# Designing a nanobody against a glutaredoxin domain-containing protein

The target is a glutaredoxin domain-containing protein from Pentapetalae.

Target sequence: MERISEMVSDNPVVIFSKSSCWVSHSIKSLLYGLGANLTVYDLDLITGGYEIEQALRPLGHSPTVPAVFIGGDFAGGAKEIVTLHVNGSLISKL

Starting nanobody, numbered sequentially along the chain: QVQLVESGGGLVQPGRSLRLSCAASGYTSIIYLMAWYRQAPGKQRELVASILYDVGTDYADSVKGRFTISRDNGKNTVYLQMNSLKPEDTAVYYCNVDDTGYWGQGTQVTVSS

Backbone model:
Amino acid sequence: MERISEMVSDNPVVIFSKSSCWVSHSIKSLLYGLGANLTVYDLDLITGGYEIEQALRPLGHSPTVPAVFIGGDFAGGAKEIVTLHVNGSLISKL
Amino acid sequence: QVQLVESGGGLVQPGRSLRLSCAASGYTSIIYLMAWYRQAPGKQRELVASILYDVGTDYADSVKGRFTISRDNGKNTVYLQMNSLKPEDTAVYYCNVDDTGYWGQGTQVTVSS
Repeated sequence: MERISEMVSDNPVVIFSKSSCWVSHSIKSLLYGLGANLTVYDLDLITGGYEIEQALRPLGHSPTVPAVFIGGDFAGGAKEIVTLHVNGSLISKL
Repeated sequence: QVQLVESGGGLVQPGRSLRLSCAASGYTSIIYLMAWYRQAPGKQRELVASILYDVGTDYADSVKGRFTISRDNGKNTVYLQMNSLKPEDTAVYYCNVDDTGYWGQGTQVTVSS
């Protein structure tokens, strides 16, 4: 909990992902293409990544990764980010 | 209520191409994920290709470079362009949306000399 708060507060846009997840890769590419200052945490590659993944599950998105935070606030998982993209709202949140 | 209608299958010679279509109806919201699966006789259904709206795609290793998934979001329709077909591609092809338990009748693809 405390670690997630630090990670998302220290960086403008944060994505929690897994290195082999094509959905995470797709969302990363979308955010990079919009010019986001994106910080990536691949939970399969970092110490304590499993515990972080478990801590993300209560946010209620599915699948648990990707999980995107903007300005320290949870912006959503893949479905929510795609919805913002389709509505034209994603760029204004970055 | 959800309906999935696959079409475009047929009998073709190895090395030829086919284009599959699947129309999804009965949805009231955005369909995020559309996918093609296939099932050969005596085998389990396997994922072939997936597409996340207009954002990204993924392919099974056995079809990379030969198959291309695409979609028309205005029609809720997904396509599978299948090039360089091999006998091993012979199967009934099914589409699926948002990883649900809903399946259509499928469309038969047969690749044979």

All structures and binding effects described here are computed predictions, not laboratory measurements.

## Trial 1: T57Y

T57Y leaves predicted affinity about the same. In the binder's CDR2 loop, Thr57 only grazes target Trp22 and Ser26, and the larger tyrosine does no more. The starting design remains the incumbent, the best design so far.

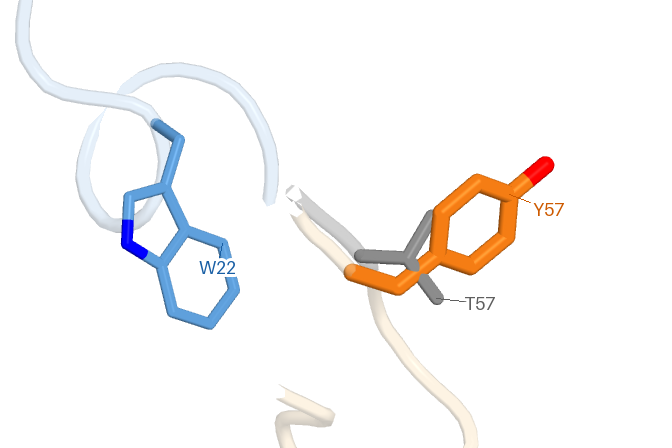
T57Y near target Trp22, with the old side chain gray, the new one orange and the target residue blue. These views use one predicted model apiece and draw its polar contacts as dashes; only those that persist from model to model count as bonds in the text.

## Trial 2: Y32E

Y32E is expected to reduce affinity and is dropped. In CDR1, Tyr32 rests against target Lys79 and Val82 and hydrogen-bonds to Thr83. Glutamate keeps the packing but loses the bond. A negative charge near lysine apparently cannot make up for the ring and its hydroxyl.

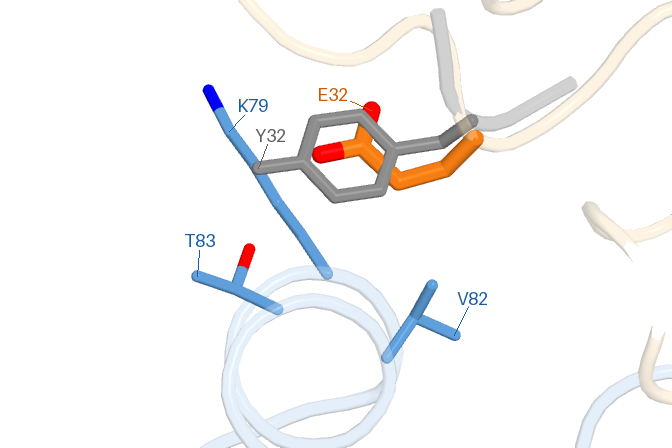
Y32E beside target Lys79, Val82 and Thr83.

## Trial 3: L52I, T57M, D58W

With L52I, T57M and D58W, the nanobody is far less likely to bind, by the model. In the incumbent, which stays, Leu52 bridges target Trp22 and Val82, Asp58 meets Trp22, and Thr57 is peripheral. The variant cannot be placed reliably, so its contacts offer no explanation.

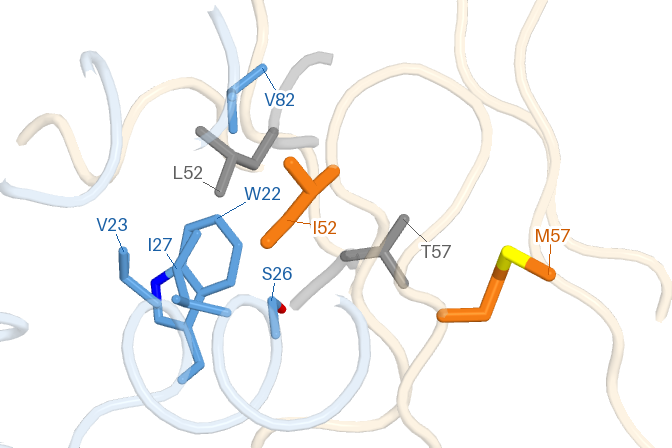
L52I and T57M with target Trp22, Ser26 and Val82.

## Trial 4: Y53G

Predicted affinity decreases sharply with Y53G, which is discarded. Binder Tyr53 covers target Val82 and Val86, whereas the glycine variant has no dependable binding geometry. Removing the ring probably uncovers this hydrophobic patch, and glycine may also loosen CDR2.

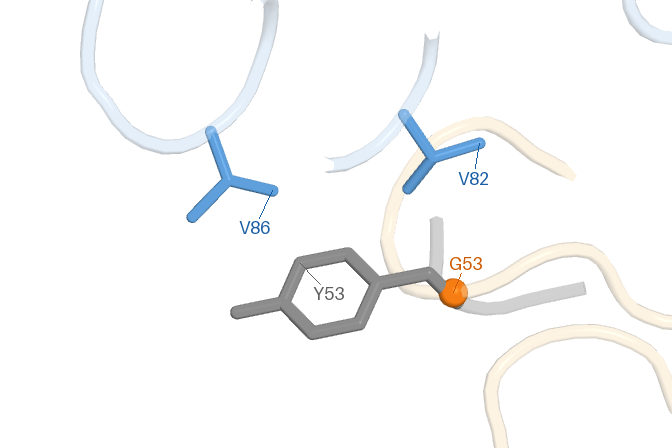
Y53G beside target Val82 and Val86.

## Trial 5: L52D, D54T, G56D

Together, L52D, D54T and G56D are expected to reduce affinity greatly, and none is kept. Originally, binder Leu52 contacts target Trp22 and Val82, Asp54 hydrogen-bonds to target His85, and Gly56 skims Trp22 and Ser26. The new arrangement is uncertain. Burying a charge at position 52 is plausibly costly, but no mutation is isolated.

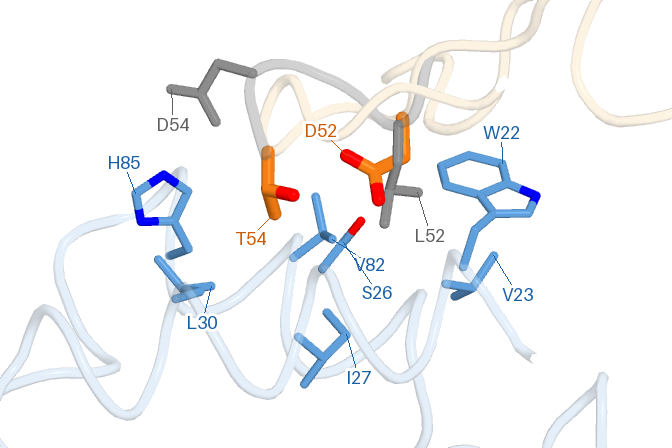
L52D and D54T overlaid on the incumbent's pose, with target Trp22, Val82 and His85.

## Trial 6: I51L, D54H, V55N

I51L, D54H and V55N bring a large decrease in predicted affinity, so the incumbent stands. Its Ile51 brushes target Trp22, its Asp54 bonds to His85, and its Val55 lies against target Ser26 and Leu30. The model finds no convincing placement for the variant. Disturbing the hydrogen bond or making position 55 polar could each contribute.

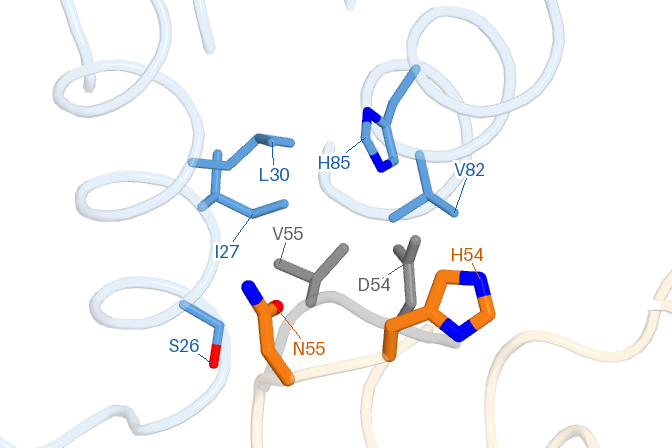
V55N and D54H overlaid on the incumbent's pose, with target Ser26, Leu30 and His85.

## Trial 7: V55I, T57P, D99G

The model rates the combination of V55I, T57P and D99G much less likely to bind, and it is set aside. Of the original residues, only Val55 presses against the target; Thr57 is marginal, and Asp99 in CDR3 makes no lasting contact. The new contacts are unresolved. Proline restricts a backbone and glycine frees it, so either might reshape a loop.

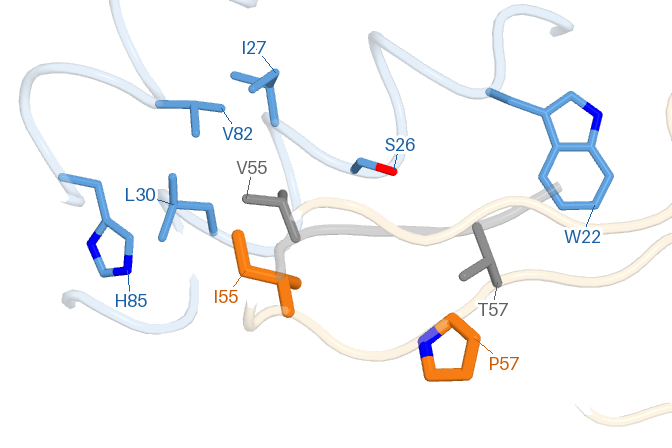
V55I and T57P with target Trp22, Ser26 and Leu30.

## Trial 8: V55I

V55I alone is expected to enhance affinity, and this variant becomes the incumbent. Isoleucine keeps valine's contacts with target Ser26 and Leu30 and also reaches His85, while binder Ile30 gains target Thr83. The extra carbon probably fills space between the target's helices. The loss in trial 7 therefore seems to involve T57P, D99G or both.

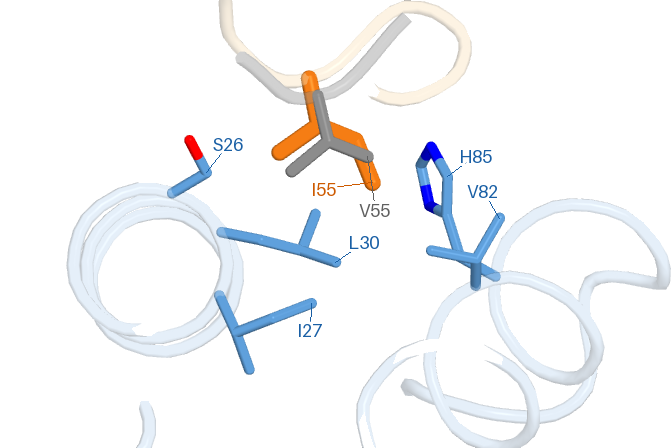
V55I among target Ser26, Leu30 and His85.

## Trial 9: I30L, D54H, G56S

Adding I30L, D54H and G56S decreases predicted affinity steeply, and all are dropped. In the incumbent, Ile30 meets target Thr83 and Val86, Asp54 bonds to His85, and Gly56 lies near Trp22 and Ser26. No trustworthy complex emerges for the variant. D54H also appears in trial 6, making it a suspect, though an unproven one.

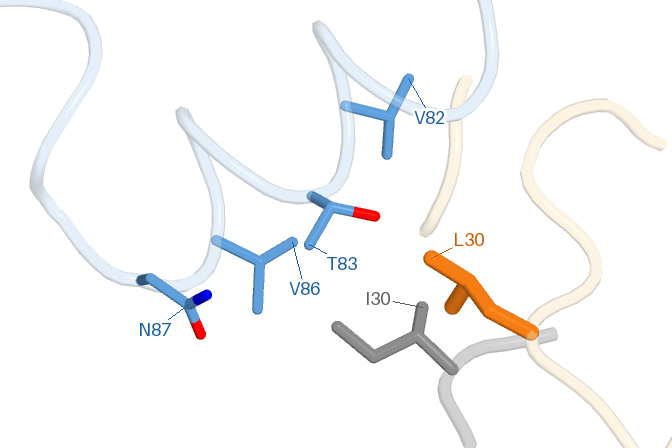
I30L beside target Val82, Thr83 and Val86.

## Trial 10: I30V

With I30V, the nanobody is about as likely to bind as before, by the model, and the incumbent stays. The shorter valine retains target Val86 but gives up Thr83, suggesting that the latter contact contributes little.

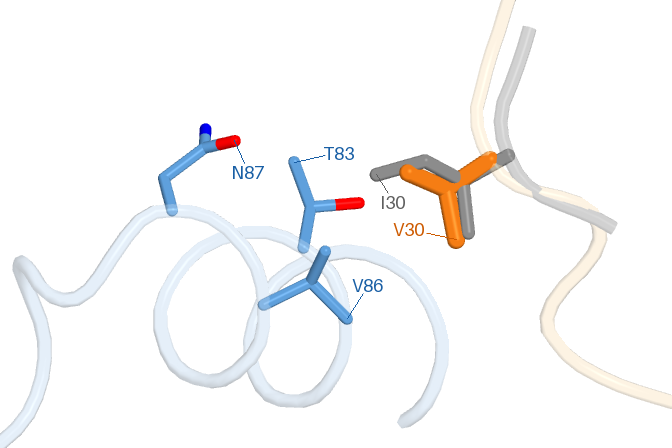
I30V near target Thr83, Val86 and Asn87.

## Trial 11: Y32K, I55L, T57K

Y32K, I55L and T57K are expected to reduce affinity severely and are not retained. They alter the ring lying against target Lys79 and Val82, the isoleucine spanning target Ser26, Leu30 and His85, and a peripheral threonine. Repulsion between binder Lys32 and target Lys79 is conceivable, but the variant's placement is too uncertain to tell.

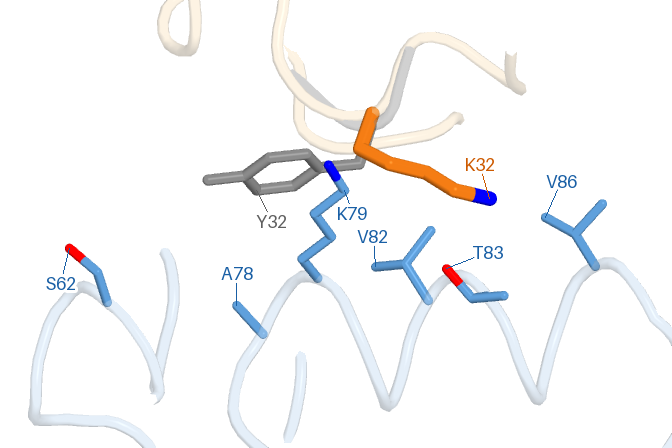
Y32K overlaid on the incumbent's pose, with target Ala78, Lys79 and Val82.

## Trial 12: I30L

Predicted affinity holds roughly steady with I30L, so the incumbent is unchanged. Leucine keeps target Thr83 and Val86 and adds Val82, which binder Ile55 now also reaches. Additional contacts do not necessarily make a better design.

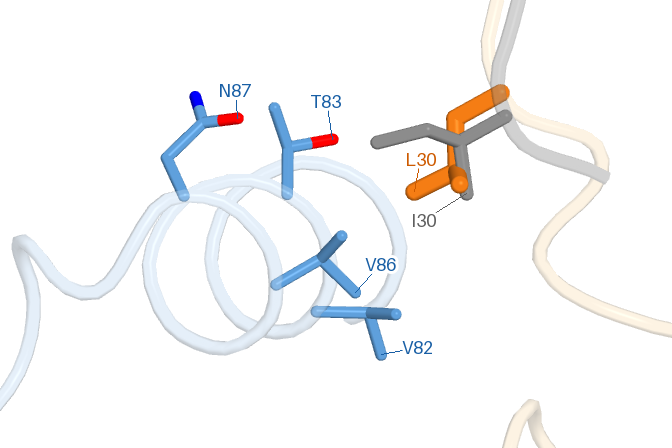
I30L with target Val82, Thr83 and Val86.

## Trial 13: Y32D, L33A, G56A

A variant carrying Y32D, L33A and G56A is far less likely to bind, by the model, and is discarded. It removes the ring that meets target Lys79 and Val82, trims the leucine against target Trp22, and adds a methyl near Trp22 and Ser26. Lost hydrophobic packing is a reasonable guess, although no reliable structure supports it.

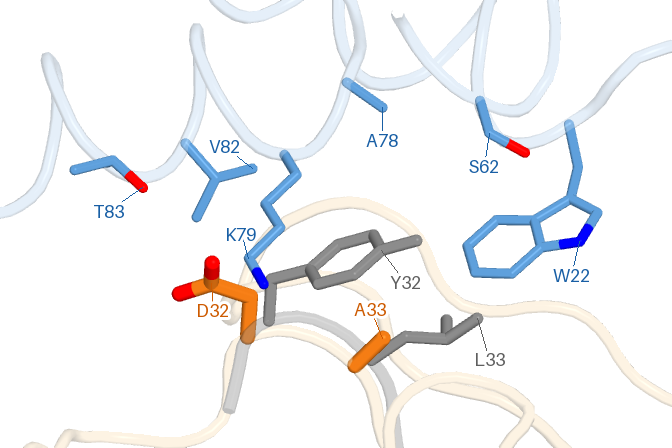
Y32D and L33A overlaid on the incumbent's pose, with target Trp22, Lys79 and Val82.

## Trial 14: L52R

L52R causes a large decrease in predicted affinity and is rejected. The incumbent's Leu52 nestles among target Trp22, Ile27 and Val82; with arginine, the model cannot settle on a complex. A long, charged side chain probably fits poorly in this nonpolar space.

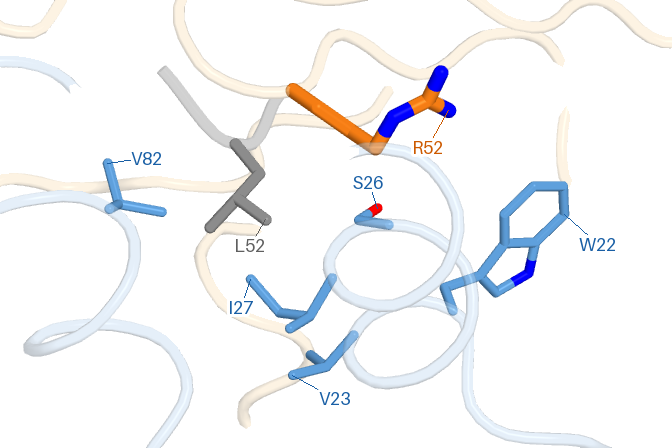
L52R among target Trp22, Ile27 and Val82.

## Trial 15: I30L, D58N, G101D

With I30L, D58N and G101D, predicted affinity increases, and all three join V55I in the incumbent. Binder Leu30 and Ile55 both gain target Val82. Asn58 meets target Trp22 as aspartate did, and CDR3 position 101 has no persistent contact before or after.

I30L alone makes the same new contacts without a clear benefit in trial 12. The gain thus probably involves D58N or G101D, perhaps together with I30L, but the contacts do not show how.

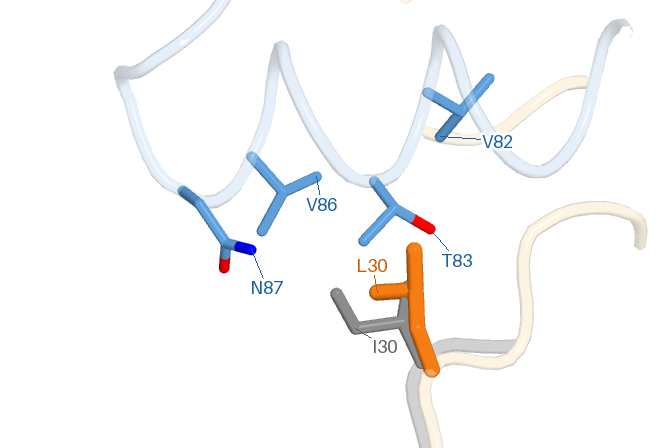
I30L near target Val82, Thr83 and Val86.

## Trial 16: I51F

I51F is expected to reduce affinity greatly and is not adopted. Both isoleucine and phenylalanine only brush target Trp22, so the contacts do not explain the loss. This position often faces a nanobody's core, where a bulky ring might distort CDR2.

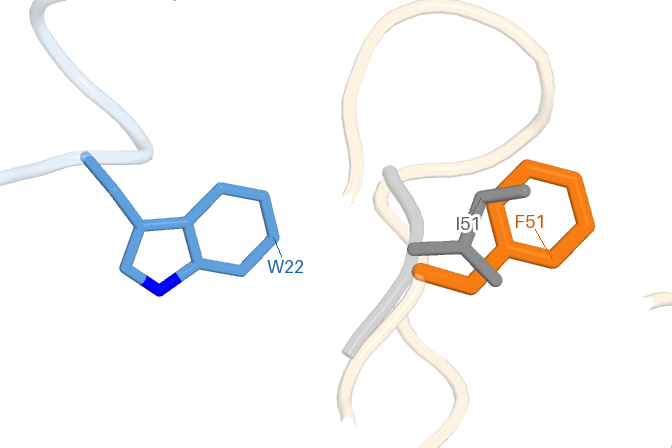
I51F near target Trp22.

## Trial 17: Y32N

By the model, Y32N makes the nanobody much less likely to bind, so tyrosine stays. Asparagine retains target Lys79 and Val82 but misses Ala78. Binder Leu30 also loses Val82 and Thr83, and Asp54 loses its hydrogen bond to target His85. The ring may help seat both CDR1 and CDR2.

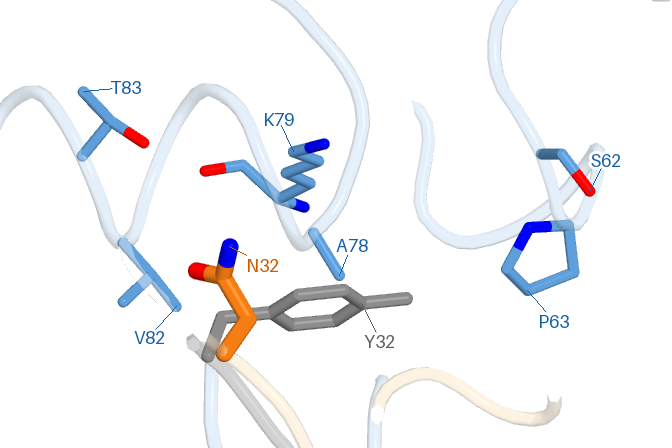
Y32N beside target Ala78, Lys79 and Val82.

## Trial 18: Y32M, L33F, S50T

Combining Y32M, L33F and S50T decreases predicted affinity sharply, and the incumbent holds. The binder shifts on the target. Met32 keeps only target Val82, Thr50 stays against Trp22, and Phe33 extends from Trp22 to Val23, Ala78, Lys79 and Val82.

Binder Ala35 and Leu47 gain Trp22 and Leu52 gains Ser26, but binder Leu30 loses Val82, Thr83 and Val86. The new packing apparently fails to repay what is lost, though no single mutation can be blamed.

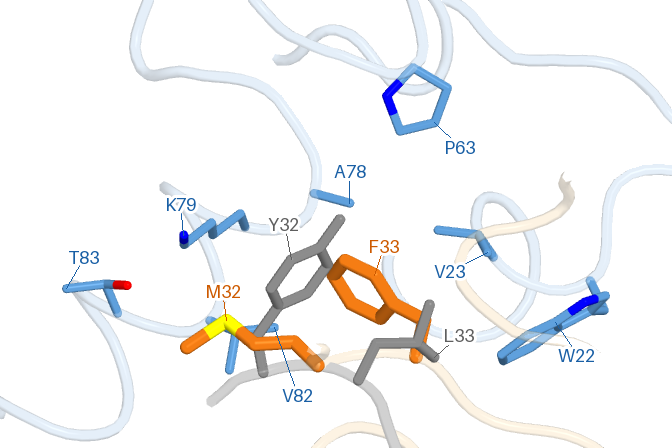
Y32M and L33F with target Trp22, Val23, Ala78, Lys79 and Val82.

## Trial 19: I51L

I51L makes little difference to predicted affinity and is not carried forward. Leucine, like isoleucine, scarcely reaches target Trp22. Set beside I51F, this suggests that the position tolerates an aliphatic residue of similar size, and that the loss in trial 6 owes more to the other mutations.

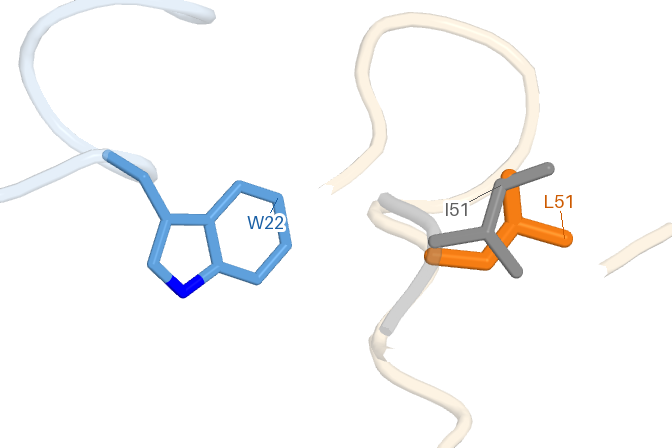
I51L near target Trp22.

## What the target wants from a binder

The best design comes from trial 15 and carries I30L, V55I, D58N and G101D. By the model, it is far more likely to bind than the starting nanobody, and its interface is predicted with moderate confidence.

Final sequence: QVQLVESGGGLVQPGRSLRLSCAASGYTSLIYLMAWYRQAPGKQRELVASILYDIGTNYADSVKGRFTISRDNGKNTVYLQMNSLKPEDTAVYYCNVDDTDYWGQGTQVTVSS

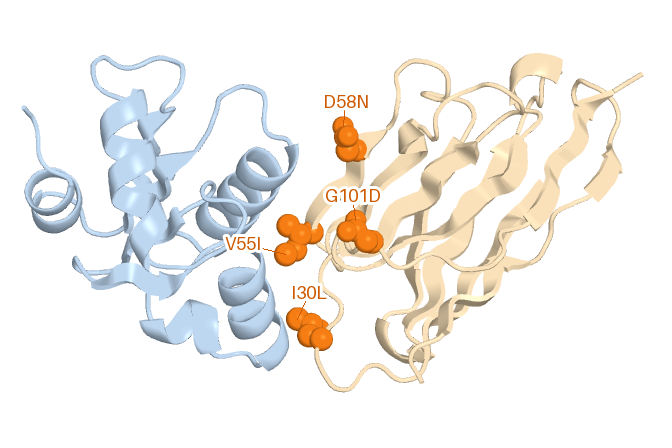
The whole final complex, with the target pale blue, the binder pale orange and side chains that differ from the start as orange spheres.

The predictions favor a largely hydrophobic CDR1 and CDR2 surface laid across the target's helices. They favor tyrosine at binder position 32, against target Ala78, Lys79 and Val82, and at 53, over Val82 and Val86. Leucine suits position 52, among target Trp22, Ile27 and Val82, and isoleucine suits 55, reaching from target Ser26 and Leu30 to His85.

Around this center, binder position 30 accepts valine, isoleucine or leucine. Binder Asp54 supplies a hydrogen bond to target His85, while Leu33, Ser50 and Asn58 flank target Trp22, although none of these four is tested alone.

The predictions argue against charge at 52, acidic or small polar residues at 32, removal of the side chain at 53, and an aromatic ring at 51. They favor preserving the central packing and extending it in small steps.